# Mutating a minibinder against a Diabrotica THAP-type protein

The target is a THAP-type domain-containing protein from Diabrotica, possibly just one domain of it.

Target sequence: MVRYCVVCKKSSYLHPELSFHLFPVKNQLLFDMWLSVFGLNKEHISKNATVCSEHFKKHDLIIQPSGRVILRKGTVPINIYHKSPEPR

Starting minibinder: NGMSPDEFRRRYNEYSELYQGDGLEEIFEDILRAIERGYSYAELIARARELKREYTSDDEQGFLDYLIALFREEERRRAAAQ

Nothing here is measured in a lab: every structure and every outcome is a computer prediction.

Round 1. E60K, in the binder's fourth helix, comes out behind the starting design in the prediction. Glu60 forms a salt bridge with target Arg3 and rests against target Leu22, whereas lysine only grazes Leu22. Reversing the charge near an arginine probably explains the setback, though contacts also shift elsewhere.

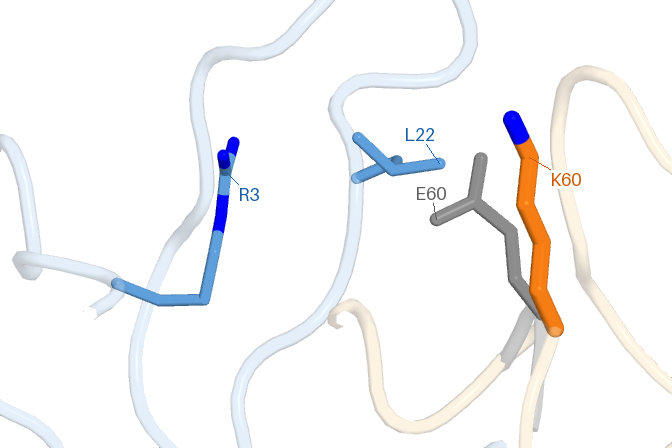
E60K beside target Arg3 and Leu22, with the old side chain gray, the new one orange and target residues blue. Each close-up shows one of several predicted models, with close polar atoms joined by dashes; the text counts only contacts that most of the models share.

Round 2. Q20G, in the loop after the binder's first helix, makes binding less likely, by the model. Glycine keeps the backbone hydrogen bond with target Leu71 but loses glutamine's packing there and its hydrogen bond to the backbone of target Gly74. Backbone pairing alone seems insufficient.

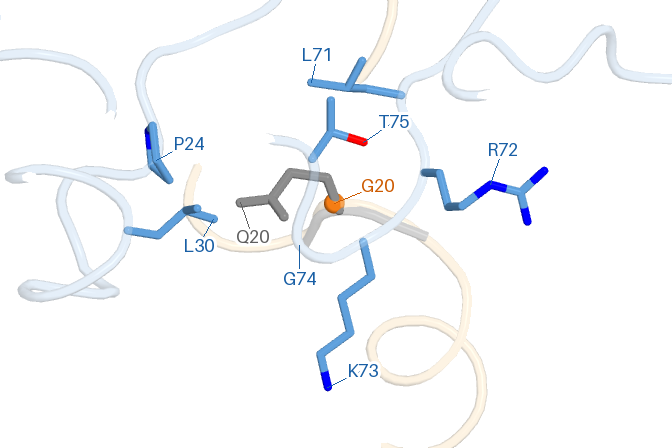
Q20G near target Leu71, Lys73 and Gly74.

Round 3. G23N, in the same binder loop, comes out ahead in the prediction and is carried forward. Glycine hardly reaches the target, while asparagine hydrogen-bonds to target Lys26. Binder Asp22 also trades its contacts with target Asn27 for bonds to the backbone of Val25 and Lys26, so the benefit may come from a better-seated loop.

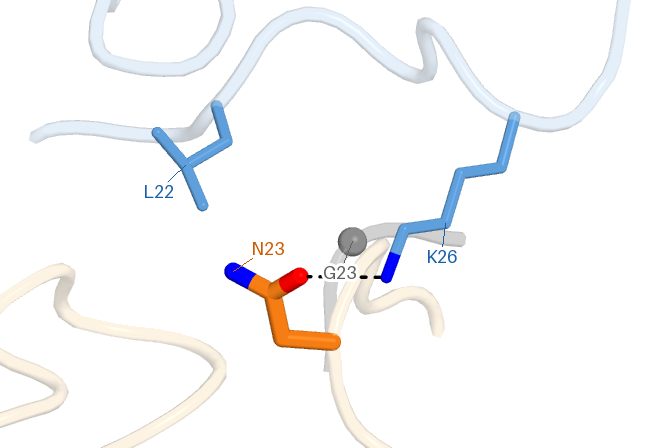
G23N with target Leu22 and Lys26.

Round 4. D58I, in the binder's fourth helix, falls behind the best design so far in the prediction. Asp58 hydrogen-bonds to the backbone of target Phe20 and pairs with the charge of target Arg68. Isoleucine only lies against target His21 and Arg68, apparently a poor exchange for those polar links.

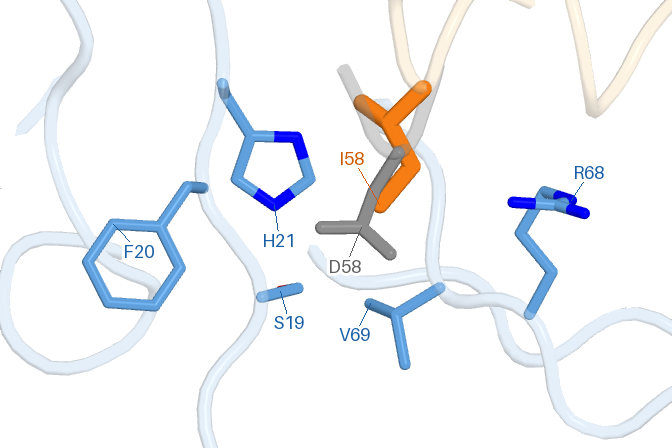
D58I among target Phe20, His21 and Arg68.

Round 5. With G62P, in the fourth helix, the binder is less likely to bind, by the model. Gly62 just brushes target Gln64, Arg68 and Ile70, and proline presses against the last two. Its ring may crowd the site or strain the helix, since proline cannot donate a backbone hydrogen bond.

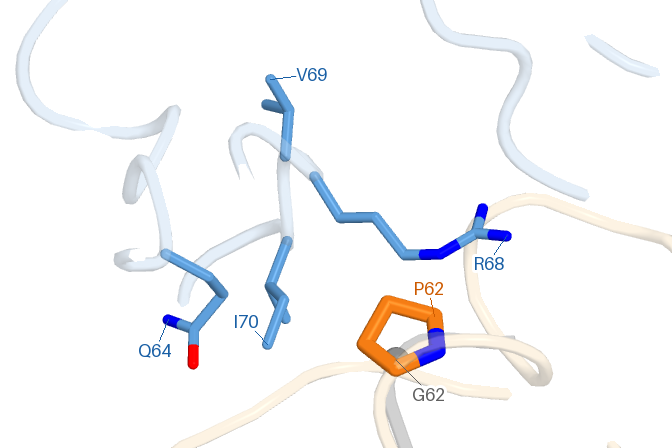
G62P facing target Gln64, Arg68 and Ile70.

Round 6. G62F lands far behind in the prediction. Phenylalanine packs against target Gln64, Arg68 and Ile70, which glycine scarcely meets, but binder Asp22 loses its bonds to the target backbone. Together with proline, this suggests there is little room here: added contact need not mean a better fit.

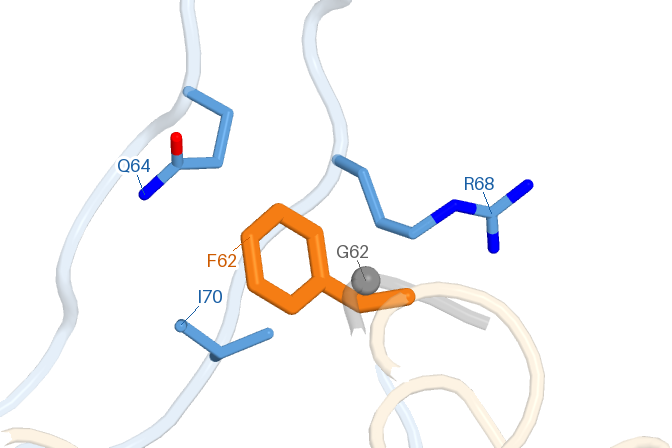
G62F facing target Gln64, Arg68 and Ile70.

Round 7. S57T, in the loop before the binder's fourth helix, leaves the prediction about level. Threonine keeps serine's contact with target Leu22 and adds one with target Arg3. The extra methyl group seems tolerated without being useful, and Ser57 stays.

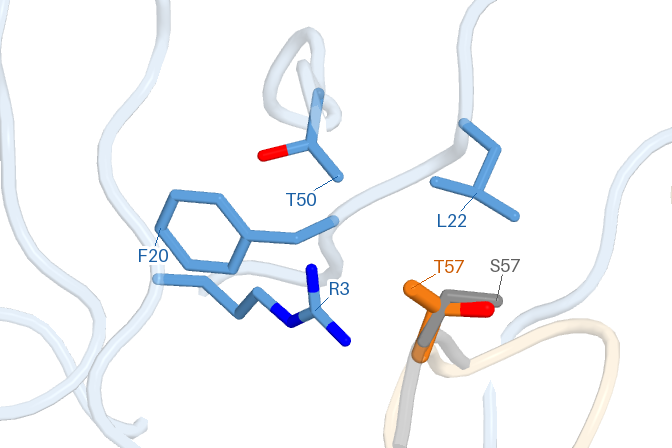
S57T next to target Arg3 and Leu22.

Round 8. D65Q, in the binder's fourth helix, is about as likely to bind, by the model, and is not kept. The salt bridge to target Arg68 becomes a hydrogen bond, and glutamine also touches target Ser66. A negative charge appears optional here.

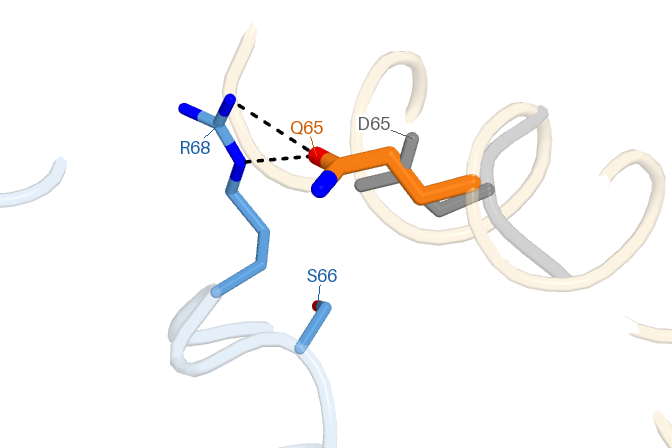
D65Q with target Ser66 and Arg68.

Round 9. E17D, in the binder's first helix, makes no real difference to the prediction. Both acids only skim target Lys73, so shortening the side chain presumably has little to disturb. Glu17 remains.

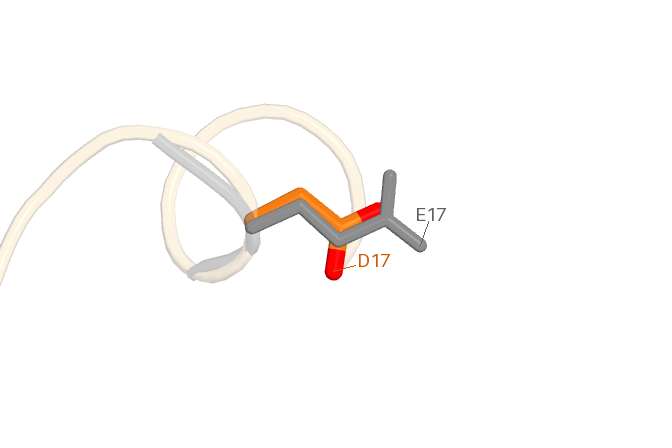
E17D, with no target residue near enough to draw.

Round 10. Q20E comes out about even in the prediction and is set aside. Glutamate preserves this loop position's contacts with target Leu71 and Gly74 and adds packing against target Lys73. Read alongside Q20G, this suggests that reach and hydrogen bonding matter more than charge.

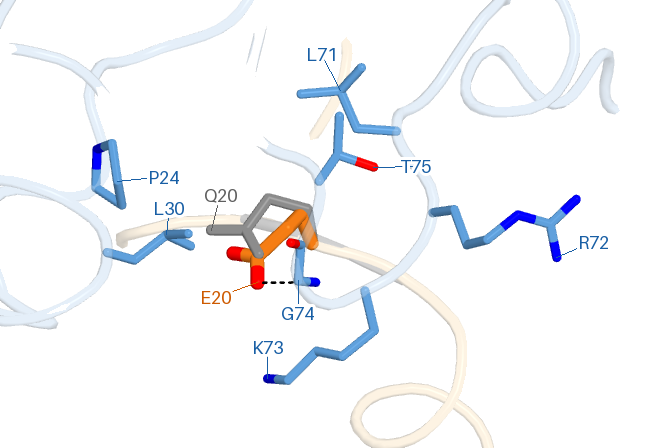
Q20E near target Leu71, Lys73 and Gly74.

Round 11. D59L, in the binder's fourth helix, makes binding far less likely, by the model. Asp59 hydrogen-bonds to target His21 and the backbone of target Leu71; leucine's side chain can do neither and leans on target Ile70. Binder Asn23 and Glu26 also lose their links to target Lys26, and binder Asp58 its backbone pairing with target Phe20. Position 59 may therefore anchor the wider interface.

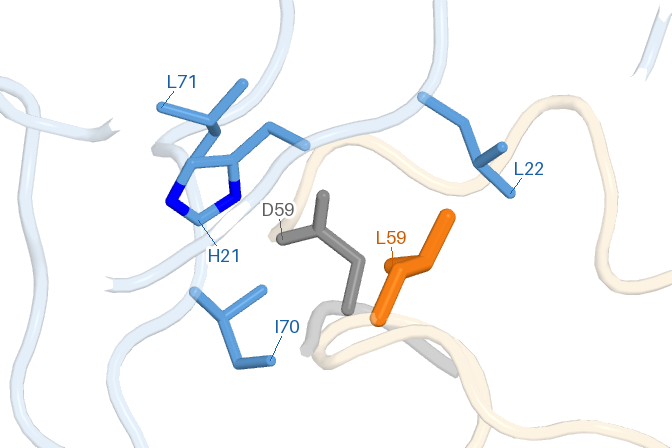
D59L among target His21, Ile70 and Leu71.

Round 12. T56I, in the loop before the binder's fourth helix, moves ahead in the prediction and joins G23N in the best design so far. Threonine touches target Met1 and hydrogen-bonds to target Arg3. Isoleucine packs against target Met1, Arg3 and Asn48, bonding to Arg3 through its backbone. Broader nonpolar contact may help, as may new links from binder Ser57 to target Phe20 and from binder Asp58 to target Arg3.

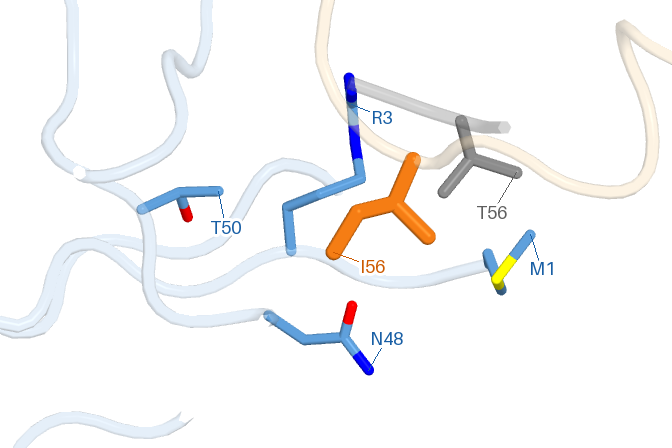
T56I beside target Met1, Arg3 and Asn48.

Round 13. D59N roughly ties with the best design so far in the prediction, so Asp59 stays. Asparagine retains the hydrogen bonds to target His21 and Leu71 that leucine loses. These bonds, more than the charge, seem to be what the site needs.

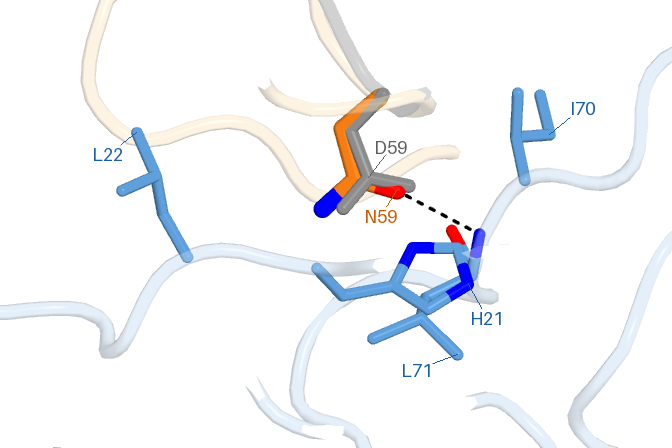
D59N among target His21, Ile70 and Leu71.

Round 14. Y19F, in the loop after the binder's first helix, leaves binding about as likely, by the model, and is not adopted. Either ring sits against target Ile62 and Ile70, which suggests that tyrosine's hydroxyl adds little on this hydrophobic patch.

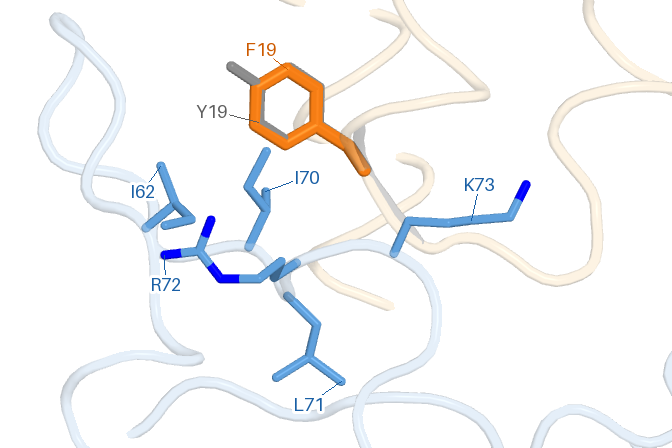
Y19F with target Ile62 and Ile70.

Round 15. D58G puts the design behind in the prediction. Glycine maintains the backbone pairing with target Phe20 but gives up aspartate's side-chain bond to it, its contact with target Ser19 and its salt bridges to target Arg3 and Arg68. As with isoleucine, losing the carboxylate is the likely cost.

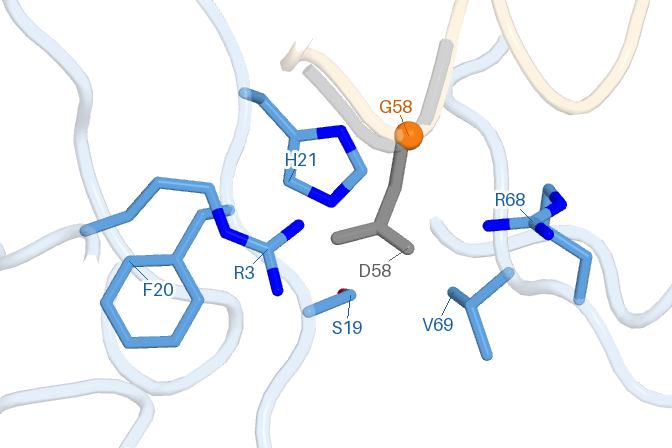
D58G near target Arg3, Ser19, Phe20 and Arg68.

Round 16. After D65E the prediction is essentially unchanged, and the binder keeps Asp65. Glutamate holds the salt bridge to target Arg68, packs against it and adds a hydrogen bond to target Ser66. This position seems to accept several polar side chains.

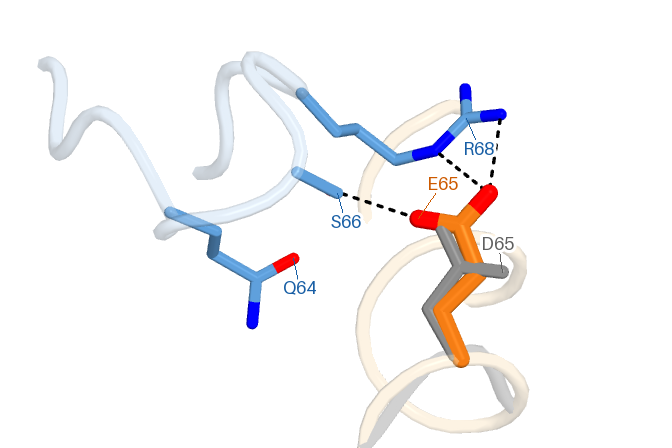
D65E with target Ser66 and Arg68.

Round 17. R53A, in the binder's third helix, comes out neither ahead nor behind in the prediction and is not retained. Arginine has only a glancing contact with target Met1 and alanine has no consistent one, so the position looks peripheral.

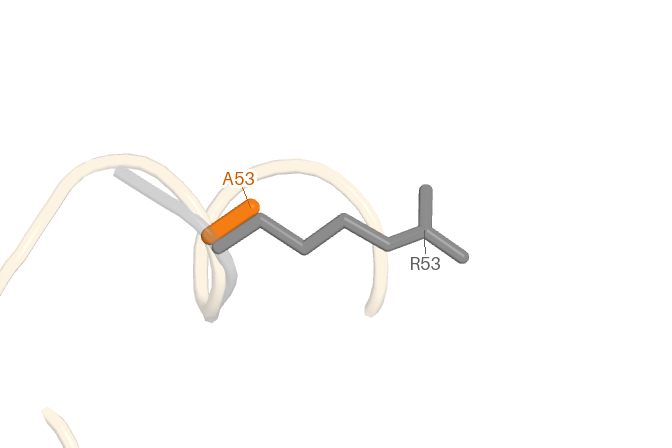
R53A, with no target residue near enough to draw.

Round 18. By the model, D22E is about equally likely to bind, so the binder's loop keeps Asp22. Both acids hydrogen-bond to the backbone of target Val25 and Lys26. Glutamate's added packing against target Leu22 and Val25 brings no evident gain, and the contacts do not say why.

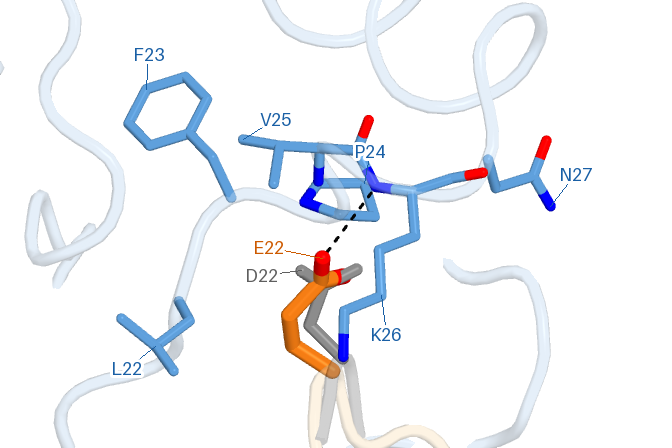
D22E along target Leu22, Pro24, Val25 and Lys26.

Round 19. I56F finishes about level in the prediction, leaving Ile56 in place. Phenylalanine keeps the contact with target Met1 and the backbone bond to target Arg3, but no longer packs against target Arg3 or Asn48. Binder Ser57 also loses its bond to target Phe20. A sizeable hydrophobic group near Met1 may thus matter more than those particular contacts.

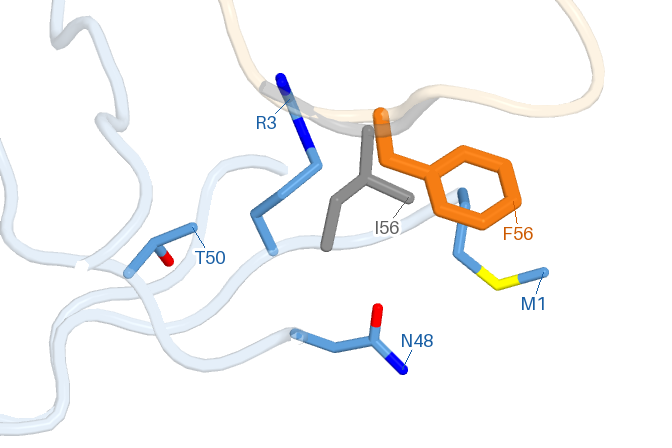
I56F beside target Met1, Arg3 and Asn48.

The best design overall is G23N+T56I. It comes out far ahead of the start in the prediction, and its interface is modelled with confidence.

Final sequence: NGMSPDEFRRRYNEYSELYQGDNLEEIFEDILRAIERGYSYAELIARARELKREYISDDEQGFLDYLIALFREEERRRAAAQ

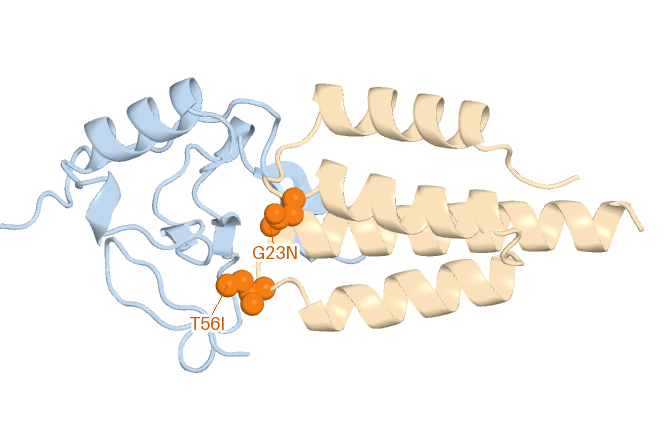
The final complex, with the target pale blue, the binder pale orange and the G23N+T56I side chains as orange spheres.

Against this target, the predictions favor a polar anchor at binder positions 58 and 59. Aspartate suits 58, where it reaches the target's Phe20 backbone, Arg3 and Arg68. Aspartate or asparagine suits 59, bonding to target His21 and the Leu71 backbone. Nonpolar packing is favored elsewhere: isoleucine or phenylalanine at binder position 56, against target Met1, while either tyrosine or phenylalanine serves at 19, against target Ile62 and Ile70.

Further along that binder loop, the predictions favor glutamine or glutamate at 20 for target Leu71 and Gly74, and asparagine at 23 for target Lys26, with either acid at 22. Binder positions 17, 53, 57 and 65 tolerate the mutations tried. The changes to avoid in the binder, by the model, are replacing the polar groups at 58 or 59 with hydrophobic ones, trimming 20 or 58 to glycine, placing lysine at 60 near target Arg3, and putting proline or a bulky ring in place of Gly62.